User: The target is the regulatory protein RecX from Thermotogota, and the binder is a 92-residue minibinder.
Target: MVYRYRKKIDPDSESDAFKYASKLFKYRMRSEAEMKKRLLERGFSEECVQRVMEKLKEKGFVDDEKFSYLFAYDELTLRNHGPRIIKSKLKALGVNEEIIEKSLKKVLEEVDLEDVIKKLLKKASENPREYLFRRGFDPGILNEIDYGGE
Starting binder: MSIEEELDELDYEIRELVSQGAPKEAFDEPWKKFVEILSKIDNPKVKEIYEKLLKDMEEALEYLGGEAAEMYIRSYKMHEAIKQIKKALREE

In silico complex, binder last:
């Protein structure tokens, strides 16, 4: 009945947990919530995971502000998804709402939103308000852009 | 093309490659372009930003190991460096 102690890993080995975390990083940056979940699922103890996460955060390799910002930047500039979709995805990735709002504010200060919207509307066949809504933008932004263009 | 436009185009290329999960070799040309663009800039703040990026790369290599460090540099640190360089050029 008890075979589970034929483990390939030591659940308290910080070195092994770091190696696994590095393996996950080579593919993409990850949220704190995802990294923690993956380490626990691998079989590391809660105490080991907490210590490893503290070290990764101390060095800035796990940082939800950095992750959230870069995720939002790429969603807006590469995939042309608006804030509503970006917020939904970041919430699903376990990023707290305060960090999400800070990240979106920072991205919107850096990216020419009018340029993004203009590129999107070139692809729309009709109903620009509906198209923008489906892409995660508030359709009222058309009024803001037009008003600011005076 | 202006220096800022070259940096913007490079940043976009890097973001696309990261987003696509491109292998590390795909970044050899973008890195060479980055260095070449910076060689055209005579600005002490830009030189400082580049030197800090190289230091960050060394630290990441020591802490995370090869491919993880490269992903961190390509995904986040280069994007930040480009933003800082553009800011330095505008404040000149």
């Amino acid at each position: 009945m008890v075979y589970r102690y034929r483990k390939k890993i030591d659940p308290d080995s910080e070195s092994d947990a770091f190696k696994y975390a590095s393996k996950l990083f080579k593919y993409r940056m990850r949220s704190e919530a995802e990294m923690k979940k993956r380490l626990l699922e691998r079989g590391f103890s809660e105490e080991c995971v907490q210590r490893v996460m503290e070290k990764l955060k101390e060095k800035g390799f796990v940082d939800d502000e950095k992750f959230s910002y870069l995720f939002a930047y790429d969603e807006l500039t590469l995939r042309n998804h608006g804030p509503r979709i970006i917020k939904s995805k970041l919430k699903a990735l376990g990023v707290n709402e305060e960090i999400i709002e800070k990240s979106l504010k920072k991205v919107l200060e850096e990216v020419d939103l009018e340029d993004v919207i203009k590129k999107l509307l070139k692809k729309a066949s009709e109903n620009p308000r509906e198209y923008l809504f489906r892409r995660g933008f508030d359709p009222g932004i058309l009024n803001e852009i037009d008003y600011g263009g005076e | 093309m202006s220096i800022e436009e070259e940096l913007d185009e490079l940043d976009y290329e890097i973001r696309e490659l990261v987003s696509q999960g491109a292998p590390k070799e795909a970044f050899d040309e973008p890195w060479k372009k980055f260095v070449e663009i910076l060689s055209k800039i005579d600005n002490p703040k830009v030189k400082e930003i580049y030197e800090k990026l190289l230091k960050d790369m060394e630290e990441a290599l020591e802490y995370l190991g090869g491919e993880a460090a490269e992903m961190y540099i390509r995904s986040y640190k280069m994007h930040e460096a480009i933003k800082q360089i553009k800011k330095a050029l505008r404040e000149e």
What is the site like?

Model: It is mostly helical, with hydrophobic target residues such as Phe25, Met29, Phe61, Leu70 and Leu78 among charged ones such as Lys26, Asp74 and Arg79. Binder helices 1, 3 and 4 face it. Every structure and binding effect here is computed, not measured.

User: Each design alters the baseline, the best binder so far. What does p.Ser19Tyr do in helix 1?

Model: It is predicted to boost binding. Serine hydrogen-bonds to target Arg79, whereas tyrosine lies against target Asp74, Leu78 and Arg79 and hydrogen-bonds to Glu75. That broader coverage probably outweighs a lost hydrogen bond between binder Tyr72 and target Lys66. This becomes the baseline.

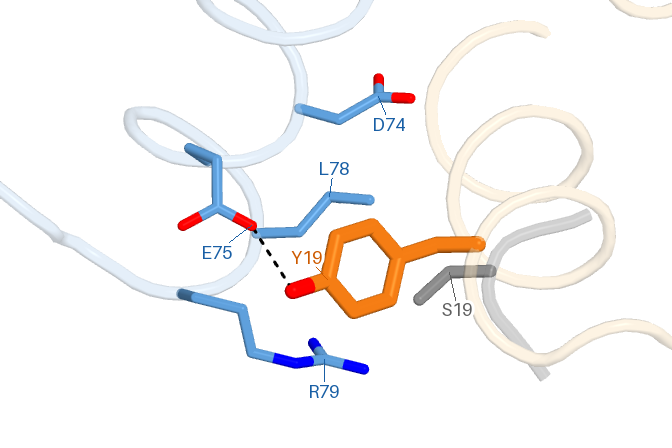
p.Ser19Tyr near target Asp74, Glu75, Leu78 and Arg79, with the old side chain gray, the new orange and the target blue. The close-ups each come from a single predicted structure, whose polar contacts are dashed; the text goes by what most predictions agree on, which may be fewer bonds.

User: And p.Tyr72Leu in helix 4?

Model: It is predicted to be harmless but no improvement, so the baseline stays. Tyrosine touches target Gly60 and Phe61. Leucine keeps only Phe61, suggesting that a smaller hydrophobic side chain can serve here.

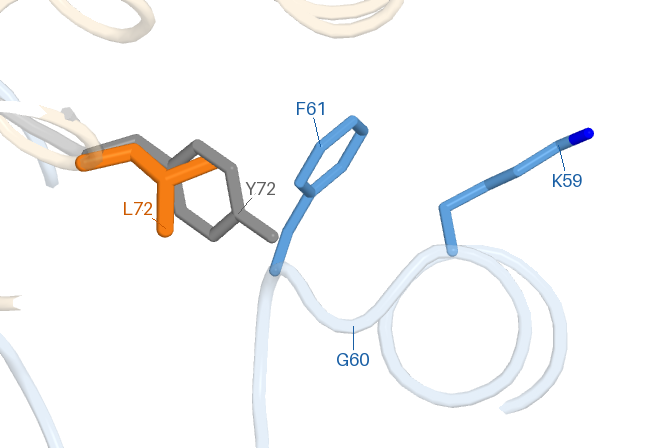
p.Tyr72Leu beside target Lys59, Gly60 and Phe61.

User: What about p.Tyr12Phe with p.Ser75Thr?

Model: Predicted affinity is lower. In helix 1, phenylalanine meets target Leu78 as tyrosine does. In helix 4, serine sits against target Met29, but threonine only grazes Met29 and Leu70. Its extra methyl may fit poorly, though either substitution could be responsible.

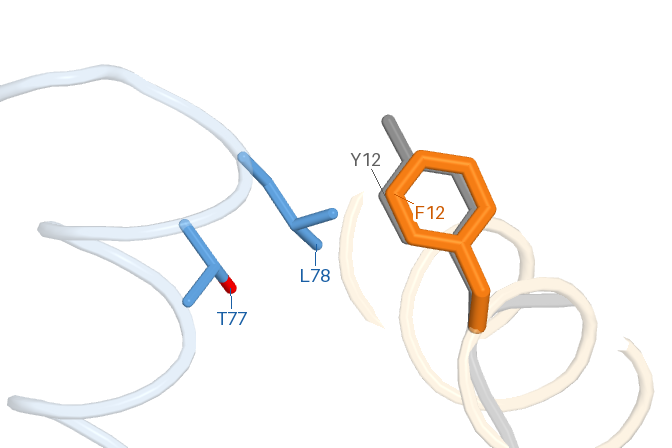
p.Tyr12Phe beside target Thr77 and Leu78.

User: How do p.Glu67Arg and p.Ala68Gln fare in helix 4?

Model: The pair is predicted to be harmful. Arginine replaces a salt bridge to target Lys26 with a like charge, which probably repels it. Glutamine keeps alanine's contact with target Phe25 but loses Ser22. Binder Met71 and Ser75 also lose contacts.

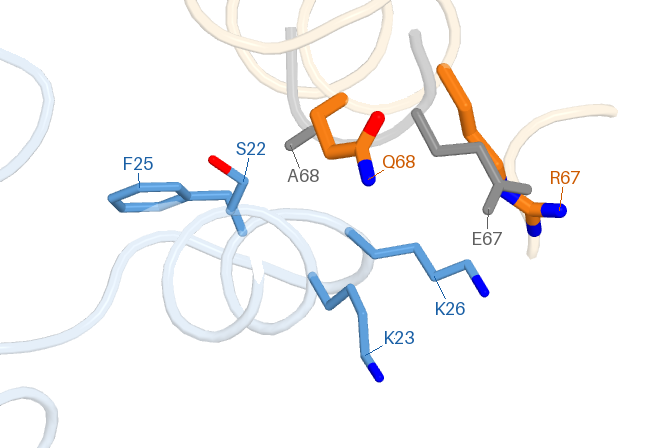
p.Ala68Gln and p.Glu67Arg near target Ser22, Phe25 and Lys26.

User: What happens with p.Leu64Trp in helix 3?

Model: Predicted affinity is essentially unchanged, and leucine stays. Tryptophan retains target Phe25 and Phe61 and reaches Ala21 and Leu56, but gives up Phe18 and a backbone hydrogen bond to Ser22. Binder Tyr63 loses its hydrogen bond to target Lys59. Gains and losses seem to cancel.

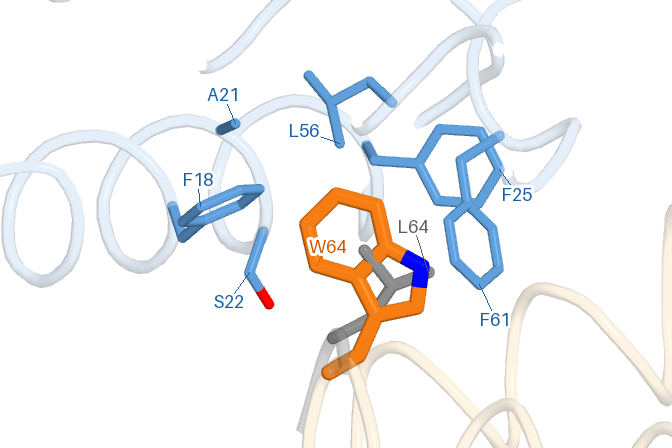
p.Leu64Trp among target Phe18, Ala21, Ser22, Phe25, Leu56 and Phe61.

User: Consider p.Tyr12Ile, p.Arg74Gly, p.Ser75Ala and p.Tyr76Asp together.

Model: They are predicted to diminish binding sharply. Position 12 loses target Leu78, and position 75 loses Met29. Tyr76 spans target Met29, Lys66 and Leu70, while aspartate reaches only Leu70, putting a charge against a hydrophobic surface. Position 74 has no steady contact either way, but glycine may loosen helix 4.

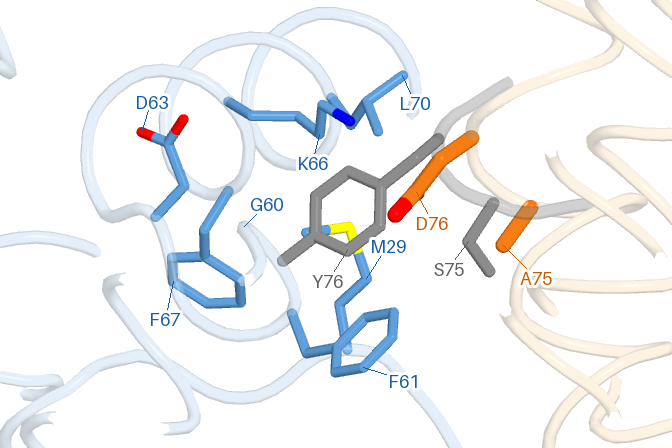
p.Tyr76Asp and p.Ser75Ala near target Met29, Lys66 and Leu70.

User: And p.Ala60Glu, p.Leu64Met, p.Glu67Gln and p.Tyr76Leu?

Model: Predicted affinity is much lower. In helix 3, Glu60 still touches target Phe61, and Met64 keeps Phe25 and Phe61. In helix 4, neutral Gln67 forfeits the salt bridge to target Lys26, and Leu76 holds Leu70 but not Met29 or Lys66. These losses are plausible causes, though neither is isolated.

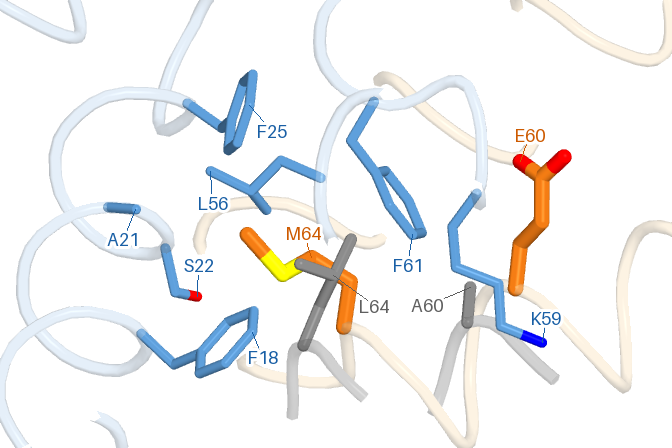
p.Leu64Met and p.Ala60Glu near target Phe25, Leu56 and Phe61.

User: What comes of p.Arg15Gln, p.Tyr63Val, p.Leu64Tyr and p.Tyr72Gly?

Model: This design is predicted to be very harmful, and it yields no reliable binding arrangement. In the baseline, Arg15 forms a salt bridge with target Asp74, while Tyr63, Leu64 and Tyr72 surround target Phe61. Removing the charge and reshaping that cluster may undermine both regions.

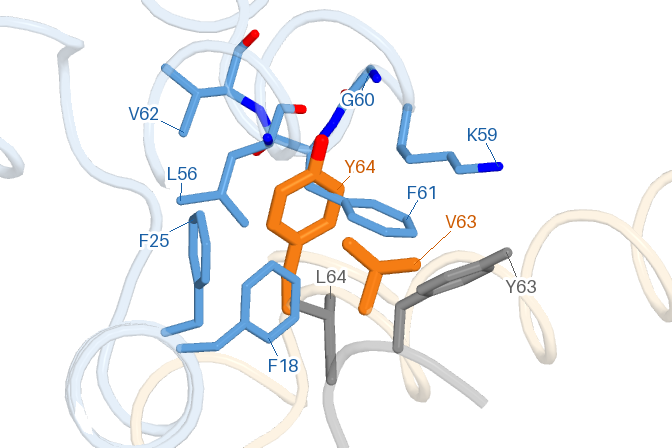
p.Leu64Tyr and p.Tyr63Val, laid onto the baseline pose, near target Phe18, Phe25 and Phe61.

User: How about p.Val35Leu, p.Leu38Ile, p.Tyr72Phe and p.Tyr76Phe?

Model: The set is predicted to be helpful and becomes the baseline. Phe72 adds target Met29 to Gly60 and Phe61, while Phe76 adds Phe67 to Met29, Lys66 and Leu70. Rings without hydroxyls may suit this largely nonpolar patch. Positions 35 and 38, in helix 2, make no steady target contact but could still contribute.

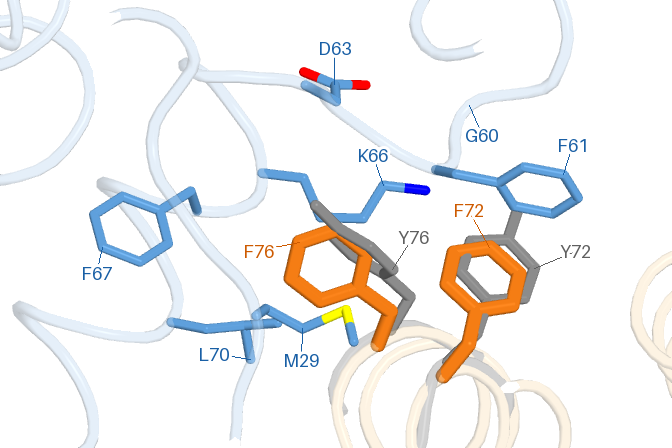
p.Tyr76Phe and p.Tyr72Phe near target Met29, Phe61, Phe67 and Leu70.

User: What does p.Arg15Lys do in helix 1?

Model: Predicted affinity falls steeply, and the binder can no longer be placed with confidence. Arginine rests on target Asp74 and Leu78 and forms a salt bridge with Asp74. Lysine is also positive, so arginine's reach and flat, hydrogen-bonding guanidinium group probably matter.

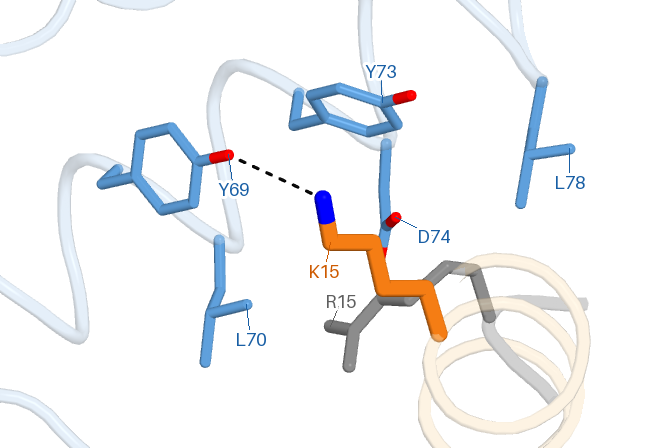
p.Arg15Lys near target Leu70, Tyr73, Asp74 and Leu78.

User: And p.Phe27Tyr with p.Arg74Phe?

Model: Predicted affinity is higher, and both are carried into the baseline. Neither position, in helices 2 and 4 respectively, steadily touches the target before or after, so contacts do not explain the gain.

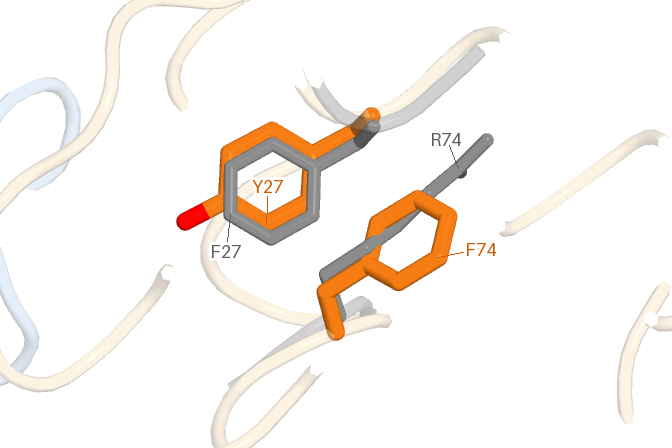
p.Phe27Tyr and p.Arg74Phe, with no target residue close enough to draw.

User: What about p.Ala68Gly and p.Phe72Trp?

Model: Together they are predicted to diminish binding greatly. Glycine loses alanine's contacts with target Ser22 and Phe25. Tryptophan keeps target Met29 but trades Gly60 and Phe61 for Phe25. A more flexible helix, a bulkier ring or both may disturb the fit.

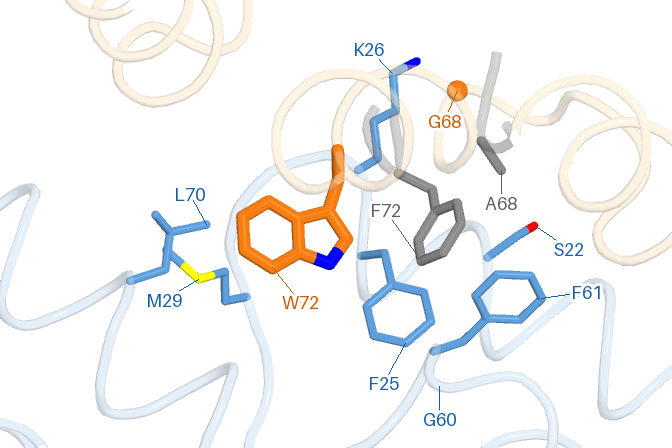
p.Phe72Trp and p.Ala68Gly near target Ser22, Phe25, Met29 and Phe61.

User: Take p.Glu16Pro, p.Glu67Gln, p.Ala68Leu and p.Phe76Gly.

Model: These are predicted to be severely harmful, leaving the binder's placement uncertain. They remove the acids paired with target Arg79 and Lys26, enlarge the alanine against Ser22 and Phe25, and delete the ring covering Met29 and Leu70. Proline and glycine may also destabilize their helices.

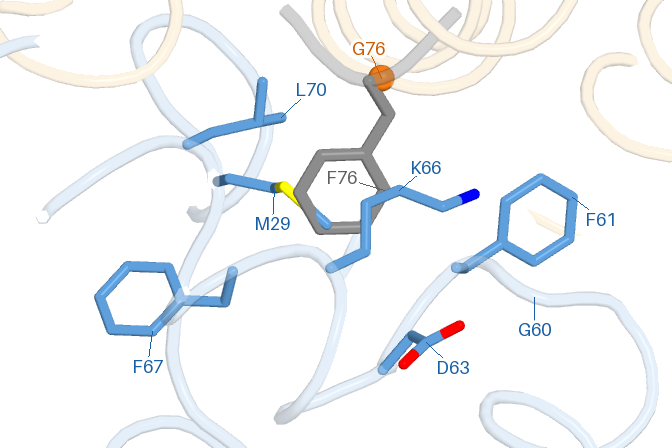
p.Phe76Gly near target Met29, Lys66, Phe67 and Leu70.

User: What does p.Glu16Lys do in helix 1?

Model: It is predicted to be harmless, without displacing the baseline. Glutamate's salt bridge to target Arg79 disappears, and lysine merely brushes Leu78. That bridge appears dispensable.

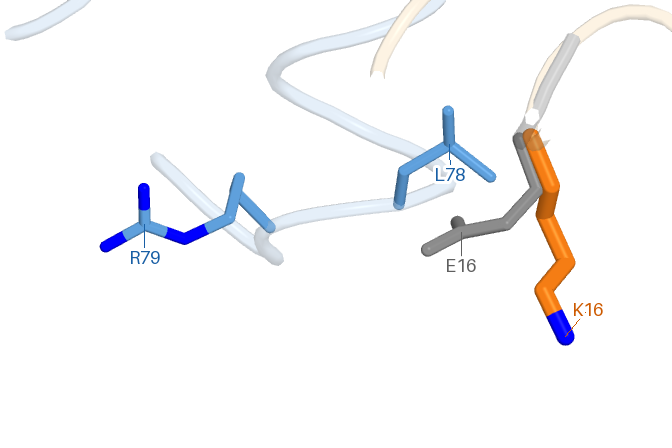
p.Glu16Lys beside target Leu78 and Arg79.

User: And p.Ala60Gly, p.Leu64His, p.Phe72Arg and p.Ser75Tyr?

Model: Predicted affinity is far lower, with no dependable model of the complex. Leu64 and Phe72 cover target Phe25, Met29 and Phe61, a surface that polar replacements probably suit poorly. Ala60 and Ser75 touch the target only lightly, but glycine could weaken helix 3 and tyrosine could crowd the interface.

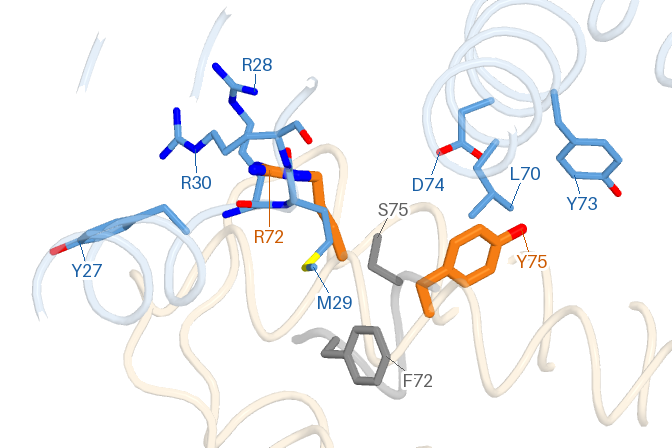
p.Phe72Arg and p.Ser75Tyr, laid onto the baseline pose, near target Arg28, Met29 and Leu70.

User: How does p.His79Val fare in helix 4?

Model: It is predicted to diminish binding. Histidine hydrogen-bonds to target Tyr69 and nestles against Tyr69, Leu70 and Tyr73. Valine retains only Leu70, apparently lacking the reach and polarity to engage the tyrosines.

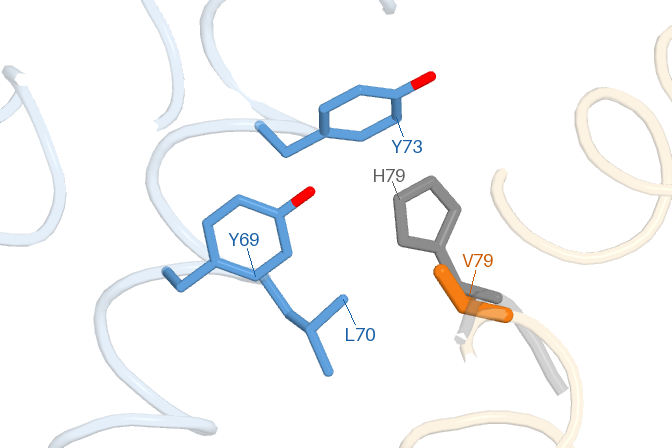
p.His79Val beside target Tyr69, Leu70 and Tyr73.

User: What about p.Asp11Pro with p.Phe76Tyr?

Model: The combination is predicted to be harmful. Proline loses aspartate's faint contact with target Tyr73 and may distort helix 1, where Arg15 shifts from target Leu78 to Leu70. Tyr76 touches the same residues as phenylalanine, so any cost of its hydroxyl is unclear.

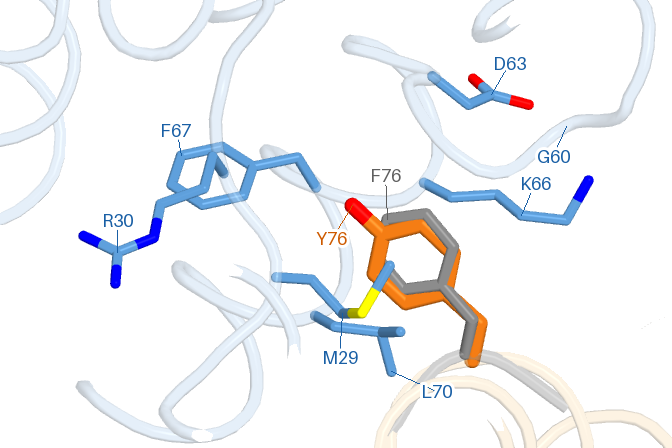
p.Phe76Tyr near target Met29, Lys66, Phe67 and Leu70.

User: And p.Glu16Asp with p.Tyr63His?

Model: The pair is predicted to be neutral, so the baseline stands. The shorter aspartate loses the salt bridge to target Arg79. Histidine keeps tyrosine's contacts with target Phe18, Lys59 and Phe61, but not its hydrogen bond to Lys59, suggesting that the ring matters more.

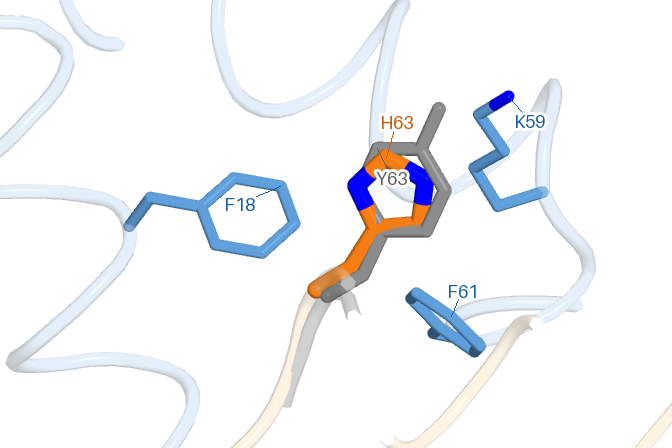
p.Tyr63His beside target Phe18, Lys59 and Phe61.

User: Which design is best overall?

Model: It carries p.Ser19Tyr, p.Phe27Tyr, p.Val35Leu, p.Leu38Ile, p.Tyr72Phe, p.Arg74Phe and p.Tyr76Phe. Its predicted affinity is much higher than the starting binder's, and its interface is modelled confidently.
Final binder: MSIEEELDELDYEIRELVYQGAPKEAYDEPWKKFLEIISKIDNPKVKEIYEKLLKDMEEALEYLGGEAAEMFIFSFKMHEAIKQIKKALREE

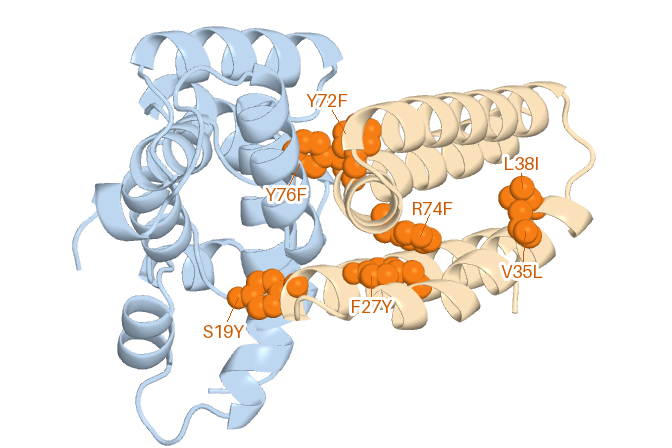
The final complex, with the target pale blue, the binder pale orange and side chains that differ from the start as orange spheres.

User: What does this target want from a binder?

Model: The predictions favor binder Arg15 against target Asp74, Tyr19 across target Asp74, Glu75, Leu78 and Arg79, and His79 beside target Tyr69 and Tyr73. Single substitutions support each choice.

They also favor hydrophobic cover for target Phe25, Met29, Phe61 and Leu70, from leucine or tryptophan at binder position 64 and phenylalanines at 72 and 76. A ring at 63, an acid at 67 facing target Lys26, and small residues like Ala68 and Ser75 seem suitable too. The evidence for these, apart from position 64, comes mostly from grouped substitutions. Position 16 tolerates either charge.

The predictions argue against lysine at 15 and valine at 79 and, less certainly, against a positive charge at 67, charged residues at 72 or 76, and new glycines or prolines in the interface helices.